The target is a protein from Leptolyngbyaceae that contains a PatA-like N-terminal domain, and the sequence used here may cover just one domain of it.

Target sequence: MNPEMTKLTHDLMALSQQRATGELVVRYKNEAVPAWKLYFYMGRLVYATGGSHSVRRWYRAIKQHCPDLLNSSWLNNANATEQPWEVDLLNQMVAQNLITTAQAKLITQSIVQEVMFALIEETVPDQSVETQCQNCPT

The binder was a nanobody (VHH), starting from this sequence: DVQLQESGGGLVQAGGSLRLSCAASGSDFRIIYAGWWRQAPGKEREFVARILNTGSTYLADSVKGRFTISIDSAENTLALQMNRLKPEDTAVYYCFAFDFGFYWGQGTQVTVSS

Backbone model:
Amino acid sequence: MNPEMTKLTHDLMALSQQRATGELVVRYKNEAVPAWKLYFYMGRLVYATGGSHSVRRWYRAIKQHCPDLLNSSWLNNANATEQPWEVDLLNQMVAQNLITTAQAKLITQSIVQEVMFALIEETVPDQSVETQCQNCPT
Amino acid sequence: DVQLQESGGGLVQAGGSLRLSCAASGSDFRIIYAGWWRQAPGKEREFVARILNTGSTYLADSVKGRFTISIDSAENTLALQMNRLKPEDTAVYYCFAFDFGFYWGQGTQVTVSS
């Protein structure tokens, strides 16, 4: 495991051991890319988002779990400017009976899995990674 | 296994105030993203307000300036302060919370009489 992956892994383990609640922001020092955001409650990951292509990731999850909604006009303007905009949209979809709570969980799971996979794959030996826990107790 | 329960509903005259509460079970549950929807008889559900664990809030235009959403960390409860109530605020109010998916309360009736 390269030094940068070791650092990310240590930071995640520390958050779990400390039962941290808050937001872990992950940035690549060498790239002008949007930060990744991991949301924790008492050491448990409850959501993840950010990075590049978040709107494409959203549409992939919709296509996989509720494809009939791909042409809905209210999905055309996903609010990518305020995170976590995906949760806002899922809330509306459940409240309006467009999807079930089970479908919302599956969509959330797909998004989180894709983010975590991207973090692992993009943390290679020749890239620097910066982490910062915002709103954490220490 | 999170369960949500609303309280504080009732009958109030127009111009009055009510405070709704939503309690979450489970000692490990903390509200990260939570809020309220309402439904009047024969109408579609209407978004009311939501709050993030960062303190950021968003309220529907129809309730801005009259309603305030908050989290009481000591009681681990979500609250909705409703002031200057109008007959059109009459509805069943449902709280919700997000924790890797959504959980909903069973609703509390608010009736605003003229």

Residues are numbered sequentially along each chain, with no antibody numbering scheme. The site on the target combined a helical face (V87 to A95, and T101 to V112) with neighbouring strands carrying T21, Y41, R44, V46 and Y47, plus a loop around P84. Every structure and binding effect described here was computed, so each would still need checking in the lab.

A script chose the swaps, and each variant was built on the best design so far and compared with it. All swaps were in the nanobody.

## Variant 1: D28N

Swapping D28 in CDR1 for asparagine left the prediction about level. The aspartate had only grazed target R44, and its neutral counterpart grazed target Y41 instead. Elsewhere, binder I32 lost contact with target V46, and binder R50 lost its salt bridge to target E82, at no evident cost. The starting design stayed in place.

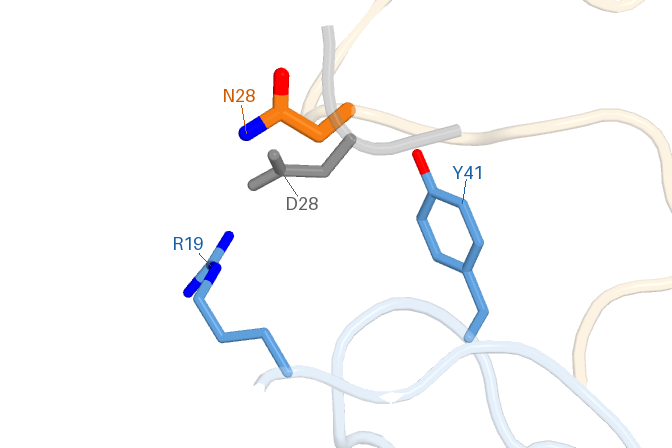
D28N near target R19 and Y41, with the old side chain in gray, the new one in orange and target residues in blue. Only one of the repeated predictions is pictured each time, with dashes for its possible hydrogen bonds; a bond that most other predictions lack is treated as absent in the text.

## Variant 2: F102W

F102W, in CDR3, came out far behind in the prediction. The phenylalanine had rested against V87, L90 and N91 on a target helix, while the tryptophan version could not be placed on the target reliably. Both residues are aromatic, but the larger indole probably did not fit the space against that helix.

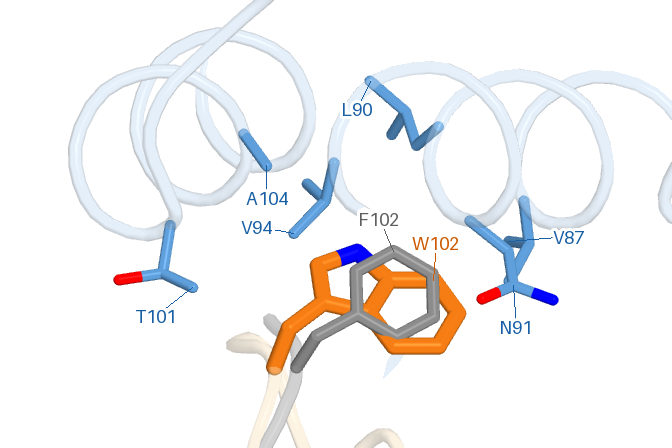
F102W with target V87, L90, N91, V94, T101 and A104.

## Variant 3: F96D

At the base of CDR3, F96D also put the design far behind. The ring had lain against target N91, and with aspartate there the model found no convincing binding arrangement. A likely reason is that the swap removed a broad packing surface and put a charge where shedding water would be costly.

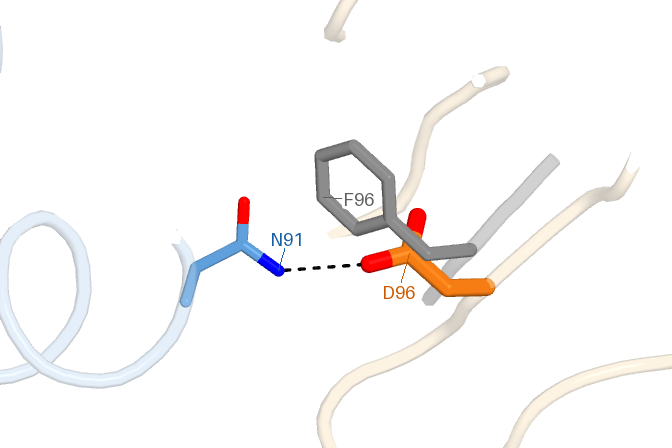
F96D beside target N91.

## Variant 4: R50S

The prediction fell far behind with R50S in CDR2. Arginine had formed salt bridges with target E82 and D88, whereas serine is uncharged and much shorter. No dependable complex emerged, which suggests that this acidic part of the target favored a long, positively charged partner.

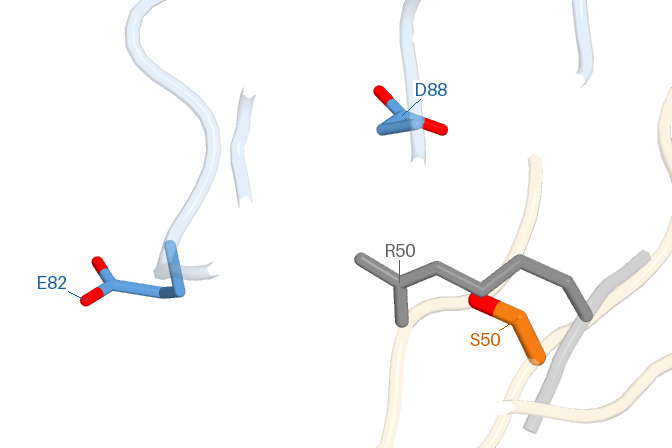
R50S with target E82 and D88.

## Variant 5: F98L

F98L in CDR3 finished far behind the starting design. F98 had sat against target Y47 and V87, spanning a strand and a helix, and the leucine variant had no well-defined placement. Leucine is still hydrophobic, so the reach or flat shape of the ring was probably what mattered.

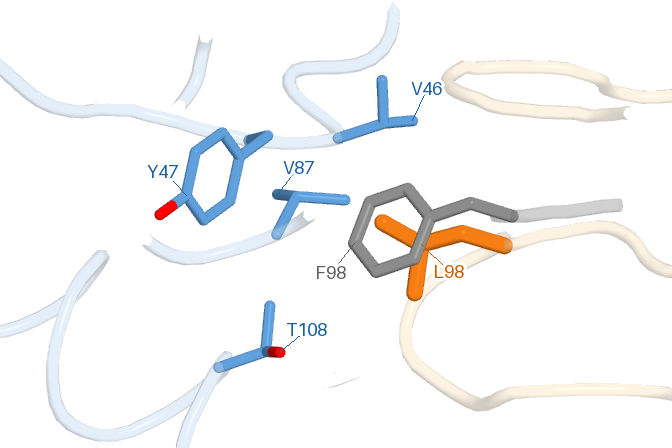
F98L among target V46, Y47, V87 and T108.

## Variant 6: L52I

L52I in CDR2 made no real difference to the prediction and was not kept. Isoleucine leaned on target P84 just as leucine had, although binder I32 lost its contact with target V46. The two side chains are equal in size and similarly nonpolar, and the target loop seemed indifferent to where they branched.

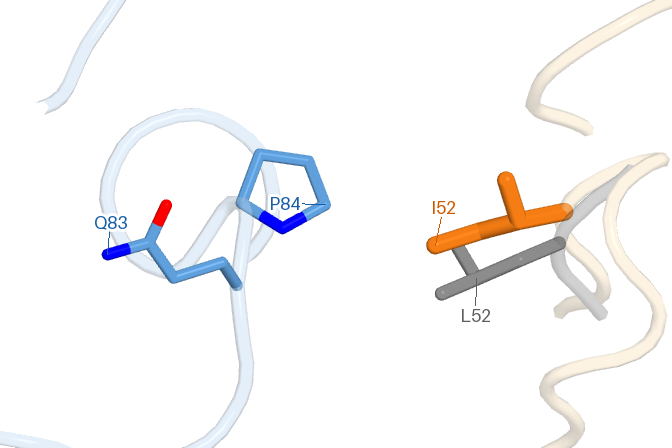
L52I next to target Q83 and P84.

## Variant 7: F29A

Trimming CDR1 with F29A came out about even, so the starting design remained the best so far. F29 had made no consistent contact with the target, which may explain why its ring was dispensable. The alanine's backbone hydrogen-bonded to target Y41. Binder R45 also gained a backbone hydrogen bond with target Q96, while binder R50 lost its salt bridge to target E82.

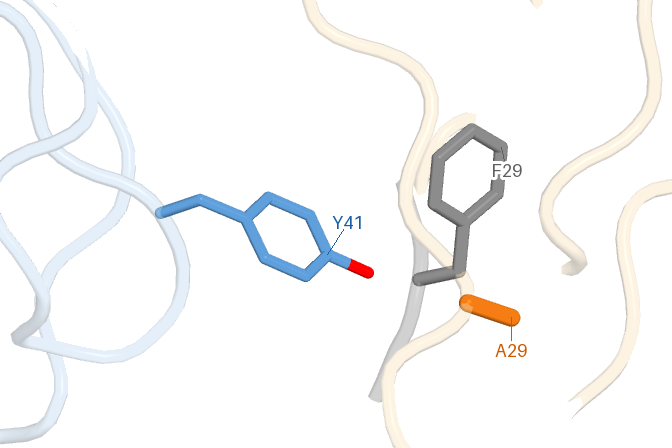
F29A beside target Y41.

## Variant 8: D99N

With D99N in CDR3, the prediction was essentially unchanged, and the swap was dropped. Aspartate had formed a salt bridge with target R44, whereas asparagine settled against target Y41. Either that charge pair contributed little, as is common when water can reach it, or the new contact compensated.

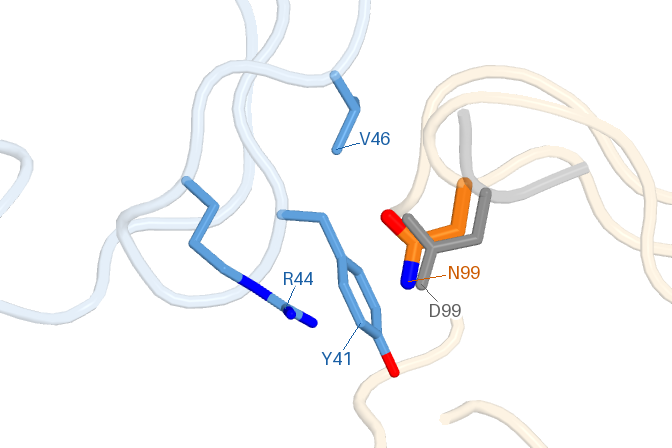
D99N with target Y41, R44 and V46.

## Variant 9: R50Y

R50Y in CDR2 landed far behind in the prediction. As with serine, removing the arginine that paired with target E82 and D88 left no trustworthy model of the complex. A small neutral residue and a large one had now both fared badly, pointing to arginine's charge and flexible reach more than its bulk.

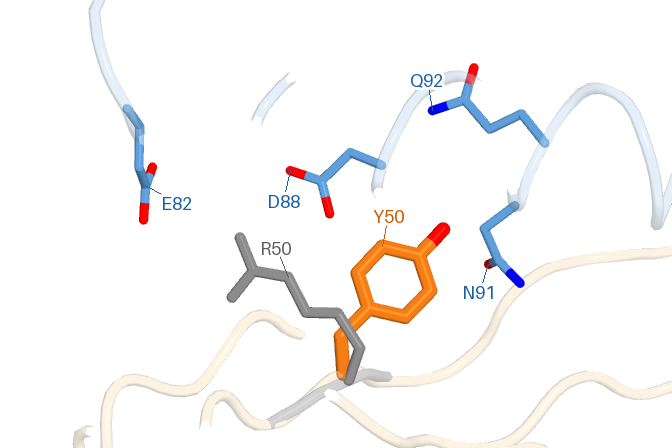
R50Y laid onto the earlier design's pose, with target E82, D88, N91 and Q92.

## Variant 10: F100S

F100S in CDR3 came out behind. The phenylalanine had nestled between target V46 on a strand and K105, T108, Q109 and V112 on a helix. Serine offered only a hydrogen bond to the V46 backbone. The nanobody also shifted: its R30 and I32 left target Y41, and its R45 lost a hydrogen bond to the backbone of target A95. A small polar group apparently could not replace the ring's broad packing.

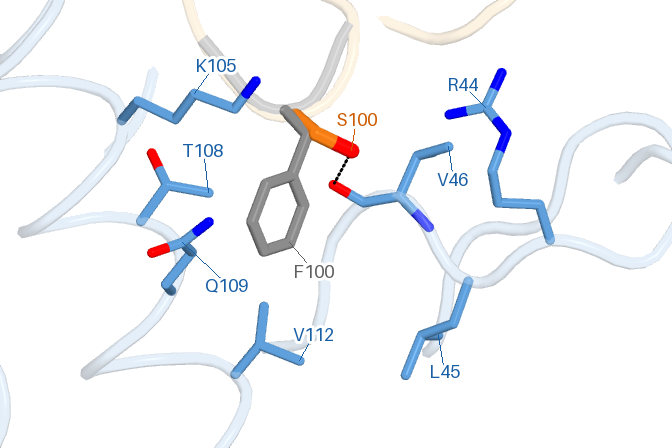
F100S with target R44, L45, V46, K105, T108, Q109 and V112.

## Variant 11: I32V

Shortening a CDR1 side chain with I32V produced a near tie, and the swap was not kept. Isoleucine had reached target Y41 and V46, while valine retained only Y41. In CDR2, binder N53 gained a backbone hydrogen bond with target N135, and binder T54 met target E23. These changes may have offset each other, or may all have been minor.

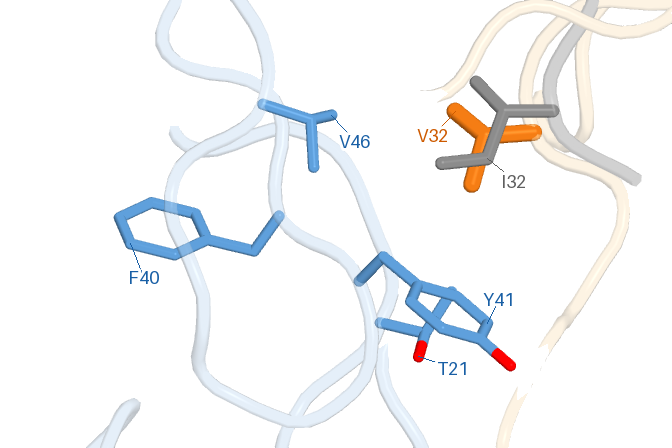
I32V near target T21, F40, Y41 and V46.

## Variant 12: Y33D

Y33D in CDR1 dropped the design far behind. Tyrosine had covered target V87 and D88 and hydrogen-bonded to D88, but the aspartate variant gave no reliable binding geometry. Beyond losing those contacts, it would have placed a negative charge near the target's own D88, so repulsion is a plausible cause.

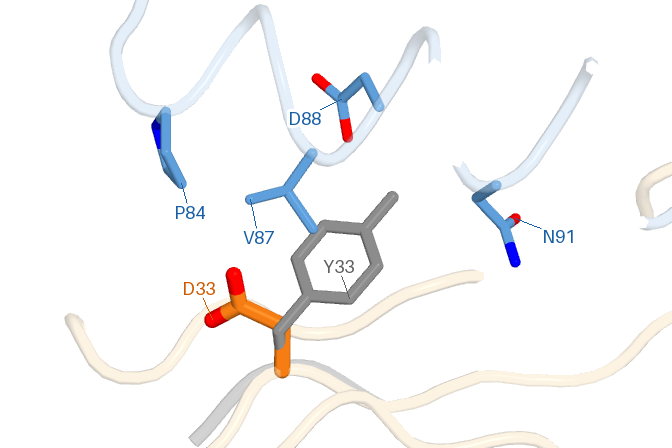
Y33D laid onto the earlier design's pose, with target P84, V87, D88 and N91.

## Variant 13: T54N

T54N in CDR2 came out ahead in the prediction and became the best design so far. Threonine and asparagine both only brushed target N135, and binder R50 lost its salt bridge to target E82, so the contacts do not explain the gain. They do suggest that the E82 pairing was optional. N54 was carried forward.

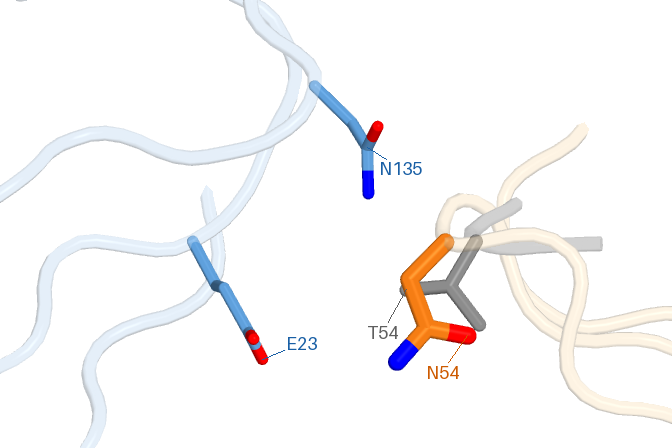
T54N with target E23 and N135.

## Variant 14: G101R

Adding G101R in CDR3 left the variant far behind the T54N design. Glycine had only skimmed target T108. Arginine lay against target G43 and R44 and hydrogen-bonded to the M42 backbone, but its charge came close to the positive R19 of the target. The nanobody moved, separating its W37, L52 and F100 from target Q92, P84 and K105, respectively. Added bulk and repulsion probably outweighed the new contacts.

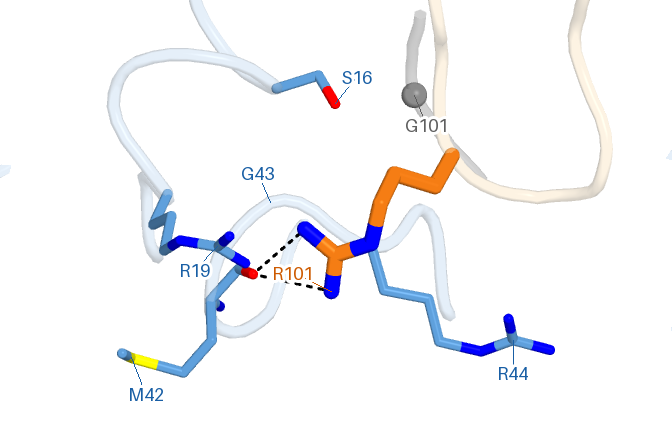
G101R with the old binder laid onto the new pose, showing target S16, R19, M42, G43 and R44.

## Variant 15: L52Y

L52Y in CDR2 pulled ahead of the T54N design in the prediction. Tyrosine kept leucine's contact with target P84 and also reached target D88, both resting against it and forming a hydrogen bond. Binder D28, I31 and R50 gained packing with target T21, G22 and D88, respectively. Since isoleucine had made no difference here, the longer ring and its hydroxyl are the likely advantage. The best design so far now carried both Y52 and N54.

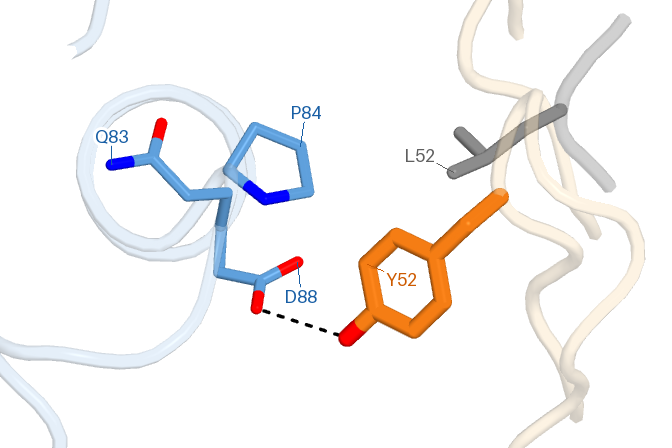
L52Y with target Q83, P84 and D88.

## Variant 16: Y33I

On that new background, Y33I in CDR1 came out roughly level and was not adopted. Tyrosine had lain across target V87, D88 and N91, with a hydrogen bond to D88, whereas isoleucine made only glancing contact with V87 and D88. Binder I32 picked up target Y39, Y47 and P84, while binder D28 and I31 lost target T21, and I31 also lost target G22.

The contrast with Y33D suggests that negative charge was more harmful here than losing the ring. The backgrounds differed, though, and binder Y52 may have made Y33 easier to spare by also engaging target D88.

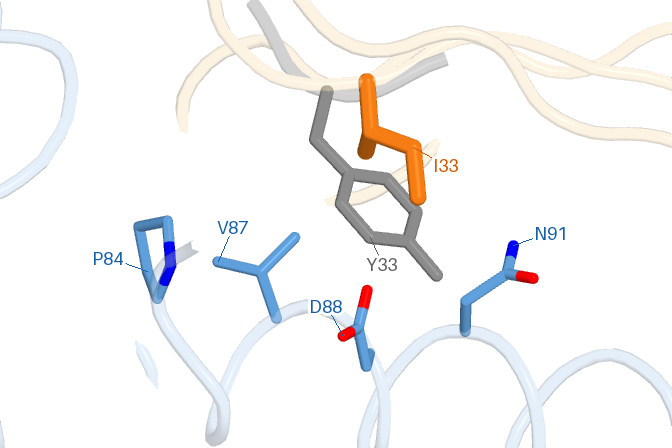
Y33I with target P84, V87, D88 and N91.

## Variant 17: I32L

I32L in CDR1 ended neither ahead nor behind, so isoleucine stayed. In the best design so far, I32 was only in faint contact with target V46, and leucine behaved the same way. Together with the valine result, this suggests a position tolerant of similar aliphatic side chains.

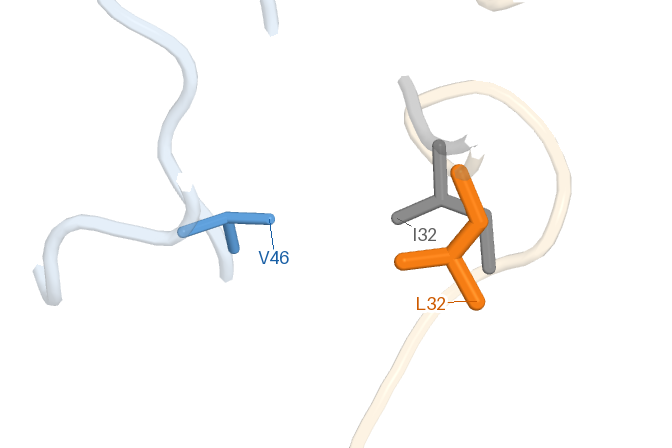
I32L beside target V46.

## The final design and what the target wants

The overall best was variant 15, carrying L52Y and T54N. It came out far ahead of the starting design in the prediction, and its interface was modelled with confidence.

Final sequence: DVQLQESGGGLVQAGGSLRLSCAASGSDFRIIYAGWWRQAPGKEREFVARIYNNGSTYLADSVKGRFTISIDSAENTLALQMNRLKPEDTAVYYCFAFDFGFYWGQGTQVTVSS

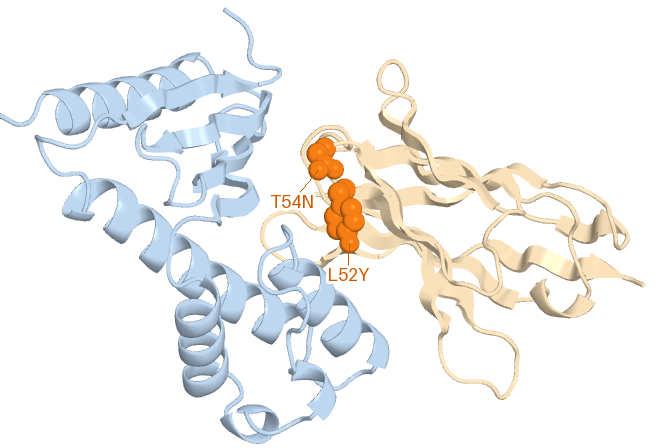
The whole final complex, with the target in pale blue, the binder in pale orange and the side chains changed by L52Y and T54N as orange spheres.

The predictions favored an aromatic core in CDR3: F96 against target N91, F98 against target Y47, V87 and T108, F100 between target V46 and the K105 to V112 helix, and F102 against target V87, L90 and N91. Phenylalanine beat the one alternative tried at each position. Framework residues W37, R45 and W104 extended the interface along target N91 to A95, although their importance was not tested.

Around target D88, the predictions favored a positive arginine at binder position 50 and a hydrogen-bonding tyrosine at 52. Position 33 accepted tyrosine or, in the final background, isoleucine. Asparagine was preferred at 54 for no clear structural reason, while the swaps tried at 28, 29, 32 and 99 mattered little.

For predicted binding, the things to avoid were shrinking or enlarging the CDR3 rings, replacing R50 with a neutral residue, putting an acid at 33 near target D88, and exchanging G101 for a bulky positive side chain near target R19.